# Substitutions in a minibinder against a DUF4440 domain-containing protein

The target was a DUF4440 domain-containing protein.

Target sequence: MSTTVQPPDEQVTTELHAIERRRQRALVDVDLETLDDLFDDTLVHTHAHGITHTKTQLLEHTVNRRPYLRITRGEITIRLIGDVAVMTGPLTNLIRTPDGGQRTLAGVATQVLRRDNHRGWRFVTFQMTPYSEQT

Starting binder: MTHPTIREIRRRMLALLRLFRRAAARFRAAVAAADDLNSPEIRALRAHMRRLSRMAHRTWRELQARKRRVRASGGTDDDED

All structures and binding effects reported here were computed; none were measured.

1. A15L/M55I changed both helices of the starting binder, the first baseline. A15 had grazed target E33, and M55 had rested against target E60. The pair was computed to be unfavorable. No reliable binding pose emerged, so neither substitution could be singled out, and both were dropped.

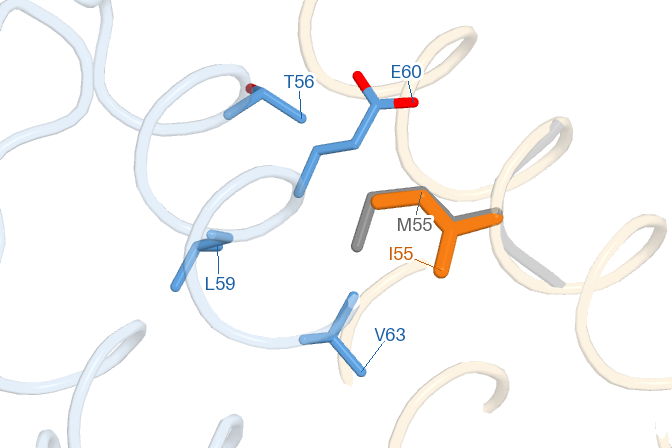
M55I overlaid on the earlier pose near target T56, L59, E60 and V63, with the old side chain gray, the new one orange and target residues blue. Here and below, any dashes link polar atoms that lie close in one sampled model; some don't hold up in repeat predictions, and the text doesn't count them.

2. M55Q replaced only the helix 2 methionine lying against target E60. The predicted effect was neutral, and the baseline stood. Q55 held no steady contact and the binder sat differently, suggesting that methionine had contributed little.

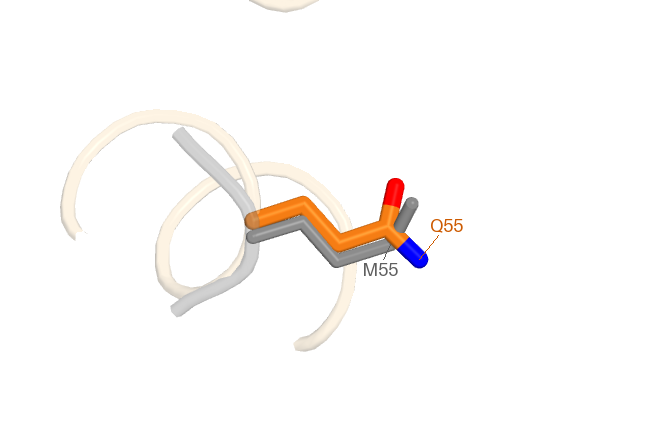
M55Q, with the old binder overlaid on the new pose.

3. R12Y replaced a helix 1 arginine that touched target V63 and lay near target R66. It was predicted to improve binding greatly and was carried forward. Y12 packed against target V30, V63 and R66, while binder A15 and R58 gained contacts with target L32 and N64, respectively. The ring probably covered the valines better while removing repulsion between the two arginines.

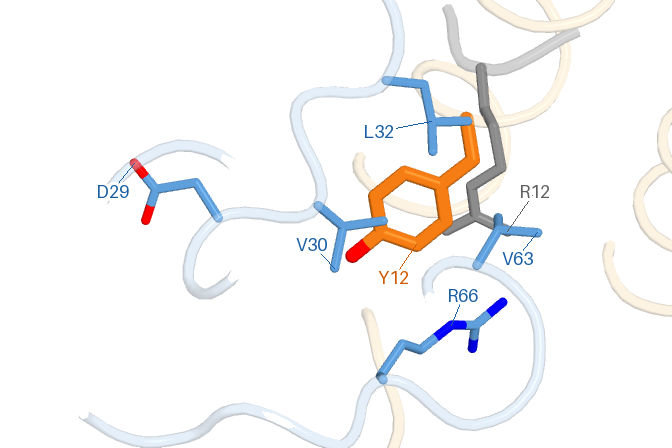
R12Y beside target D29, V30, L32, V63 and R66.

4. H48L replaced a helix 2 histidine that packed against and hydrogen-bonded to target T56. The design was expected to be a much weaker binder and was set aside. L48 only brushed T56, in a different pose. Leucine's side chain cannot hydrogen-bond, so a polar anchor was probably lost.

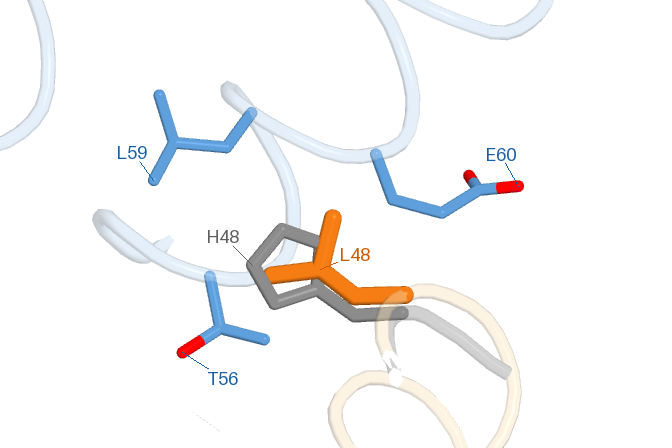
H48L near target T56, L59 and E60, with the old binder overlaid on the new pose.

5. Y12E put an acid in place of the ring covering target V30, V63 and R66. The predicted effect was strongly negative, and tyrosine stayed. The pose changed and E12 found no lasting partner. Despite the nearby arginine, this patch appeared to favor nonpolar surface over an opposite charge.

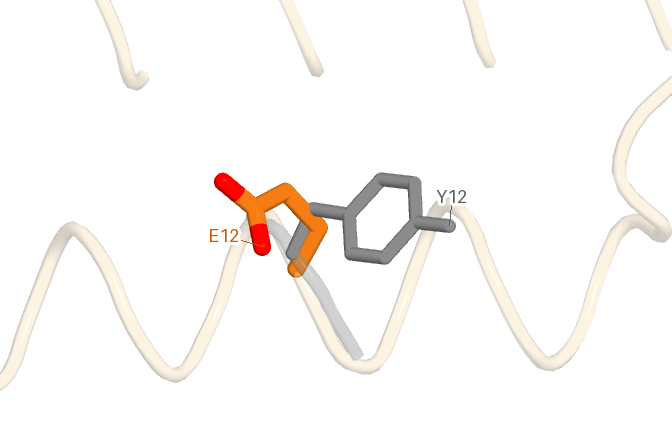
Y12E, with the old binder overlaid on the new pose.

6. E62D shortened a helix 2 acid that formed a salt bridge with target R66. Predicted binding was essentially unchanged, and E62 was kept. The bridge disappeared, but new hydrogen bonds, from the binder's T2 backbone to target R66 and from binder R11 to the target's V30 backbone, may have compensated.

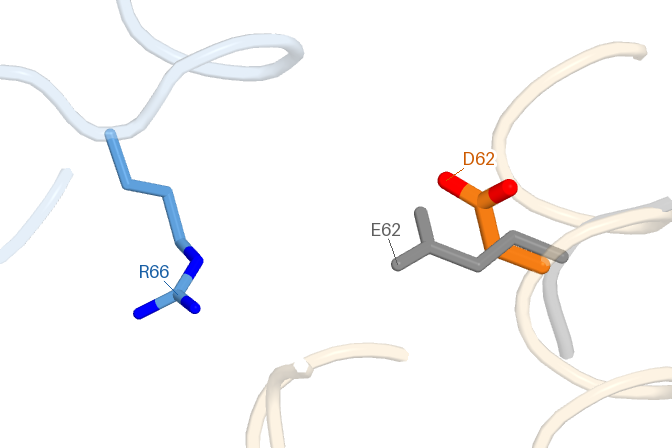
E62D beside target R66.

7. R51A trimmed a helix 2 arginine that touched target T56 and formed a salt bridge with target E60. It was computed to be favorable and joined the baseline. A51 only grazed T56, and binder M55 traded contact with target L59 for V63. A small side chain may have let the helix settle better, outweighing the lost bridge.

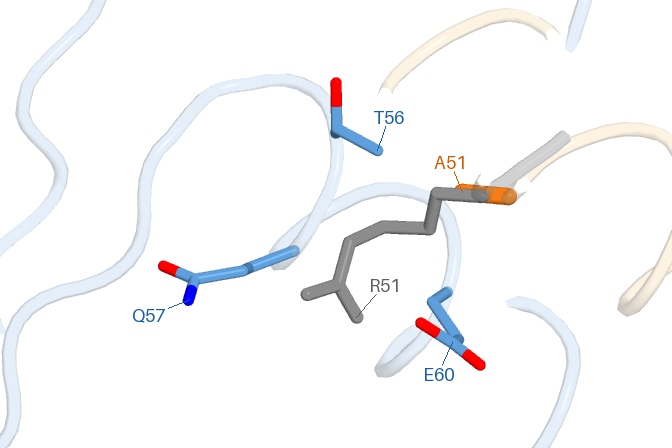
R51A beside target T56, Q57 and E60.

8. A15R/H48T replaced the alanine against target L32 and E33 and the histidine bonded to target T56. The pair was predicted to impair binding severely and was discarded. The binder could not be placed reliably. Crowding at position 15, loss of the histidine's contacts, or both could have been responsible.

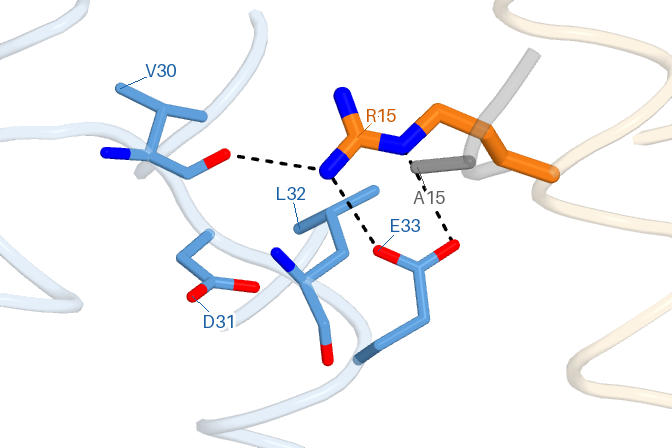
A15R beside target V30, D31, L32 and E33.

9. R58T replaced a helix 2 arginine that touched and hydrogen-bonded to target N64, close to target R66. The computed effect was neutral, leaving the baseline in place. T58 scarcely reached N64, and relief of charge repulsion may have balanced the lost bond.

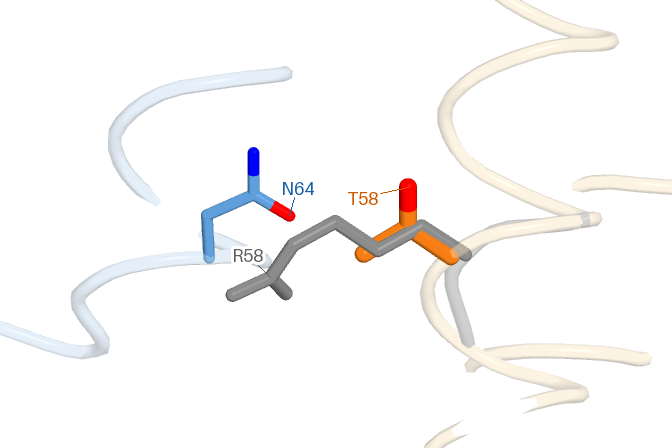
R58T beside target N64.

10. M1Q altered the binder's first residue, in a loop that skimmed target G100. The design was expected to bind about as well and was not adopted. Q1 made only glancing contact with target R96, consistent with a peripheral position.

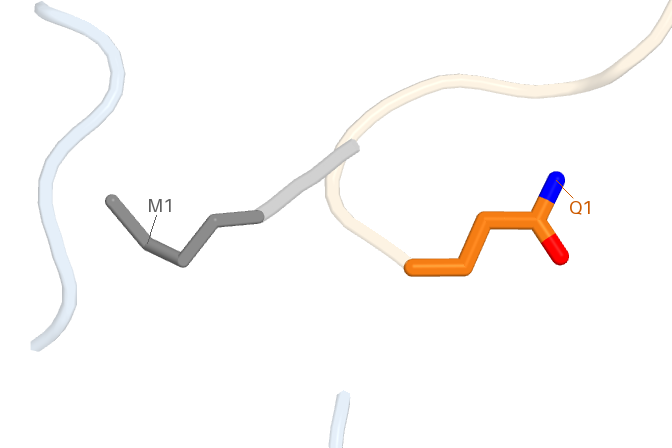
M1Q, with the old binder overlaid on the new pose.

11. T59D replaced a helix 2 threonine in light contact with target V63. The predicted effect was negative, so threonine remained. D59 still only brushed V63; binder E62 lost its salt bridge to target R66, which instead bonded to the binder's T2 backbone. Design 6 had tolerated that exchange, so a charge beside the nonpolar valine was the likelier cost.

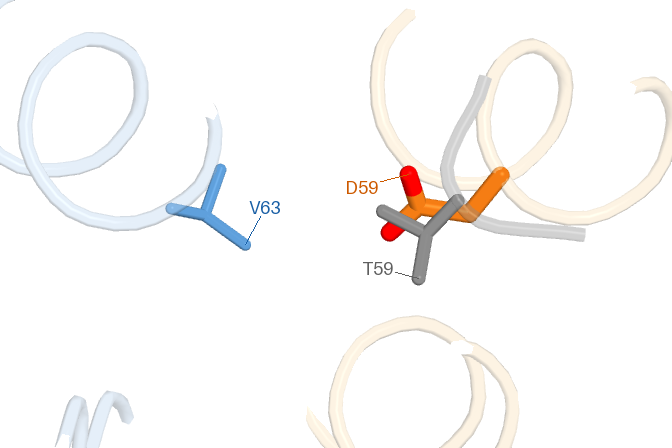
T59D beside target V63.

12. A15L/R26V, both in helix 1, enlarged the alanine against target L32 and E33 and removed the arginine's salt bridge to target D41. The pair was computed to be highly unfavorable and was dropped. No dependable pose was found. Every design that enlarged A15 shared this problem, suggesting limited room, although each carried a second substitution.

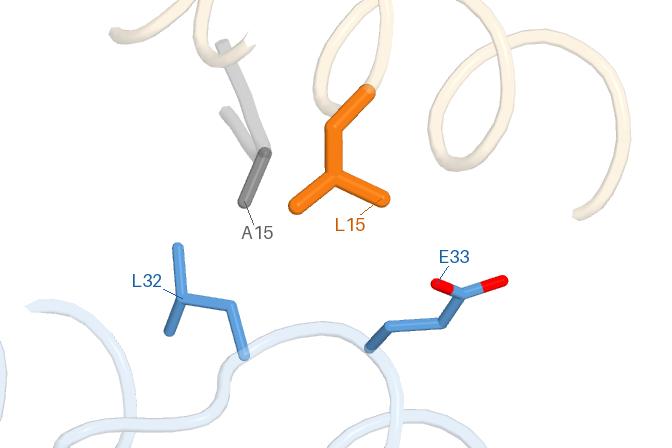
A15L beside target L32 and E33.

13. A25R/M55F changed a helix 1 alanine with no steady target contact and the methionine against target E60 and V63. The design was expected to be a stronger binder, and both substitutions were carried forward. F55 kept the methionine's partners, while R25 had none. As the pose shifted, binder E41 gained a salt bridge to target R114, and binder R26 approached the like charges of target K55 and R119. Binder R11, Y12 and A15 lost contacts with target D29, R66 and E33, respectively. The ring plausibly fitted better, but neither substitution was tested alone.

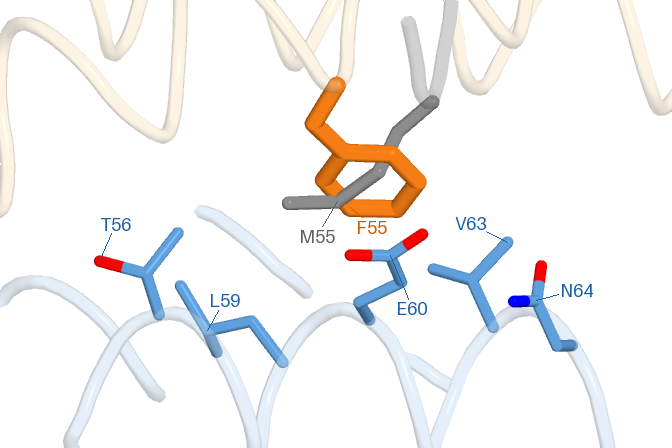
M55F beside target T56, L59, E60, V63 and N64.

14. F55L exchanged the ring on target E60 and V63 for a smaller, branched side chain. It was predicted to impair binding greatly, and F55 stayed. Leucine reached the same residues, but binder L52 lost target T56, while binder P4 and Y12 gained target R66. Hydrophobicity alone seemed insufficient in this pose; the ring's size or flat shape probably mattered.

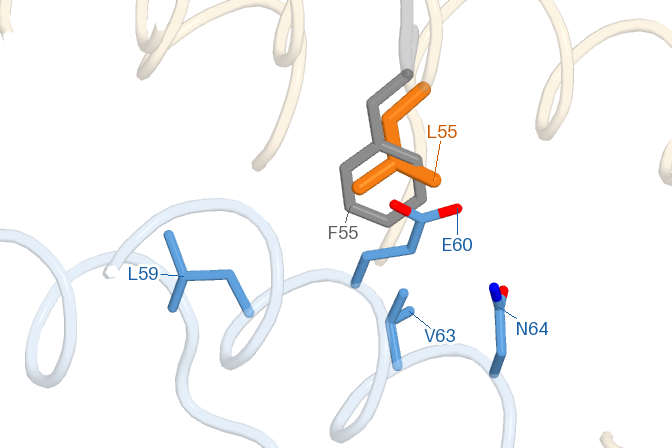
F55L beside target L59, E60, V63 and N64.

15. E41D shortened the binder's helix 2 acid paired with target R114. No appreciable change in binding was predicted, and the baseline stood. The aspartate preserved the salt bridge, suggesting that either length served.

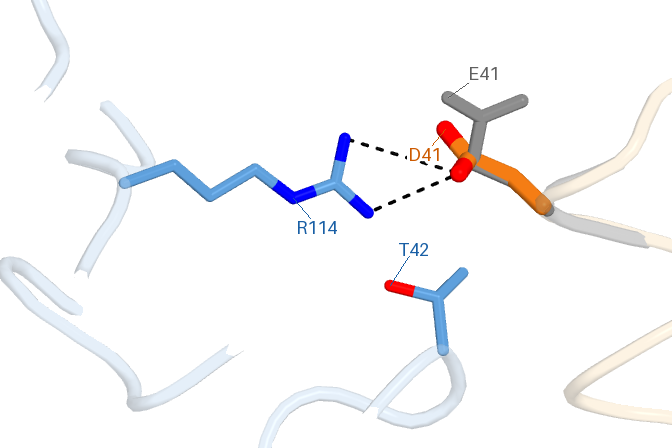
E41D beside target T42 and R114.

16. R18M/A51L replaced a helix 1 arginine that packed and formed a salt bridge with target E33, along with the alanine against target T56. The predicted effect was strongly negative, and neither was kept. Both new residues touched the same partners, but the bridge was gone, and binder Y12, L16 and L19 lost target V30, L32 and E33, respectively. Binder R26 gained a bridge to target D36, and binder F55 reached T56. Lost charge pairing or added bulk may have loosened helix 1.

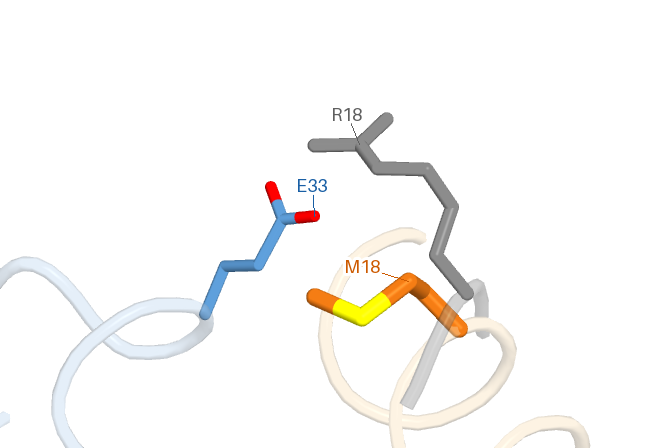
R18M beside target E33.

17. H48E replaced the histidine that now hydrogen-bonded to target D36 and T56 and lay against K55 and T56. It was computed to be highly unfavorable and was discarded. E48 scarcely touched T56. In the shifted pose, binder L19 lost target L32 and E33, although binder Y12 bonded to target R66 and binder R22 paired with target D41. Lost hydrogen bonds were the likely cause, perhaps compounded by repulsion from D36.

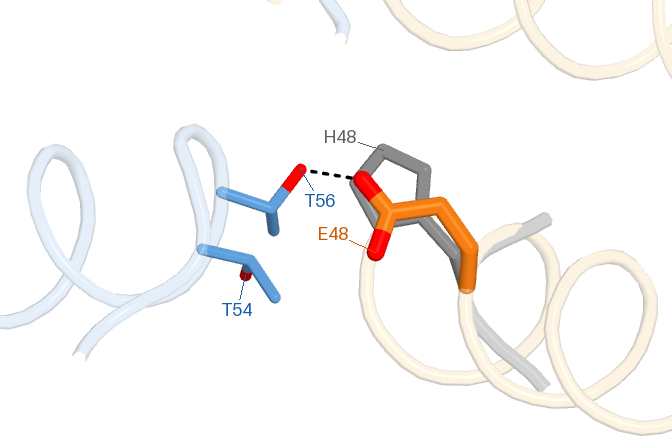
H48E near target T54 and T56, with the old binder overlaid on the new pose.

18. H48Q/F55R replaced the histidine at target D36, K55 and T56 and the ring on target E60 and V63. The design was expected to be a far weaker binder and was dropped. The binder sat differently, with neither new residue steadily engaged. Their effects could not be separated, but glutamine did not reproduce the hydrogen bonds, nor did arginine pair with E60.

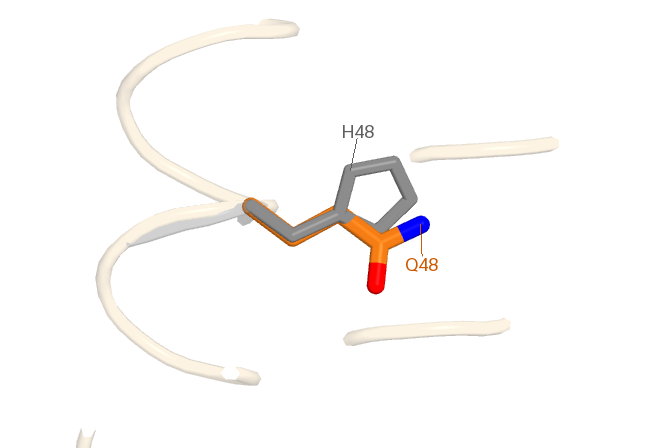
H48Q, with the old binder overlaid on the new pose.

19. P4W replaced a loop proline that grazed target R66. The predicted effect was neutral, and proline was retained. W4 lay against target V63 and R66, and binder Y12 gained target L32. The contacts did not explain why this extra packing brought no benefit.

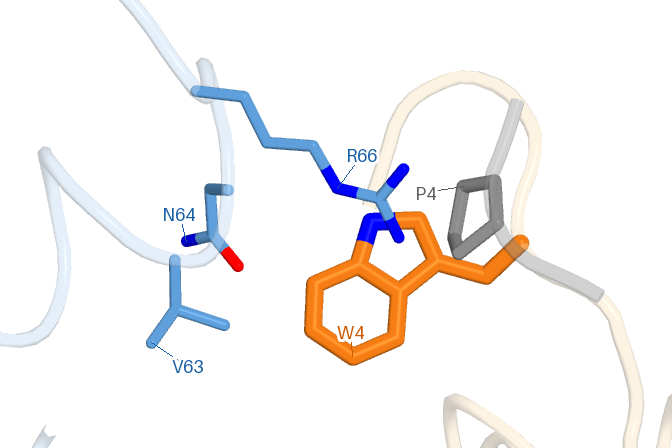
P4W beside target V63, N64 and R66.

The best overall was design 13, carrying R12Y/A25R/R51A/M55F. It had a confidently modelled interface and was predicted to bind far better than the start.

Final sequence: MTHPTIREIRRYMLALLRLFRRAARRFRAAVAAADDLNSPEIRALRAHMRALSRFAHRTWRELQARKRRVRASGGTDDDED

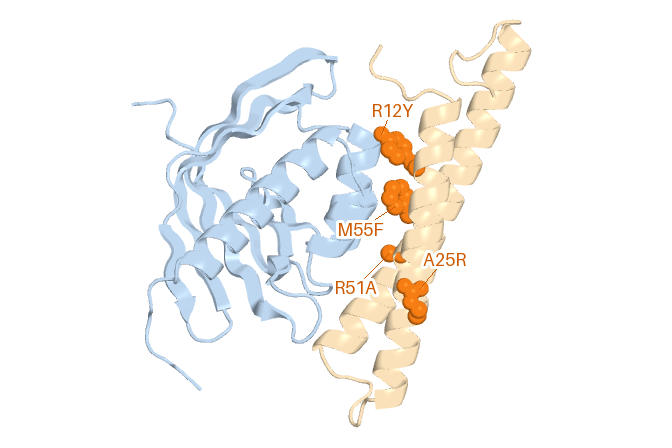
The whole final complex, with the target pale blue, the binder pale orange and side chains that differ from the start as orange spheres.

The predictions favored aromatic residues at two binder positions: tyrosine at 12, over target V30 and V63, and phenylalanine at 55, over target E60 and V63. They also favored histidine at 48, hydrogen-bonded to target D36 and T56, and a small alanine at 51 beside T56. Binder L16 and L19 covered target L32, and binder L52 met T56. Binder R18, R22 and R26 paired with target E33, D36 and D41, respectively, although none was tested alone, and either acid at binder position 41 paired with target R114.

The predictions argued against replacing binder H48, placing a charge at 12, or using leucine at 55 or aspartate at 59. On the less certain evidence of paired substitutions, they also favored keeping position 15 small.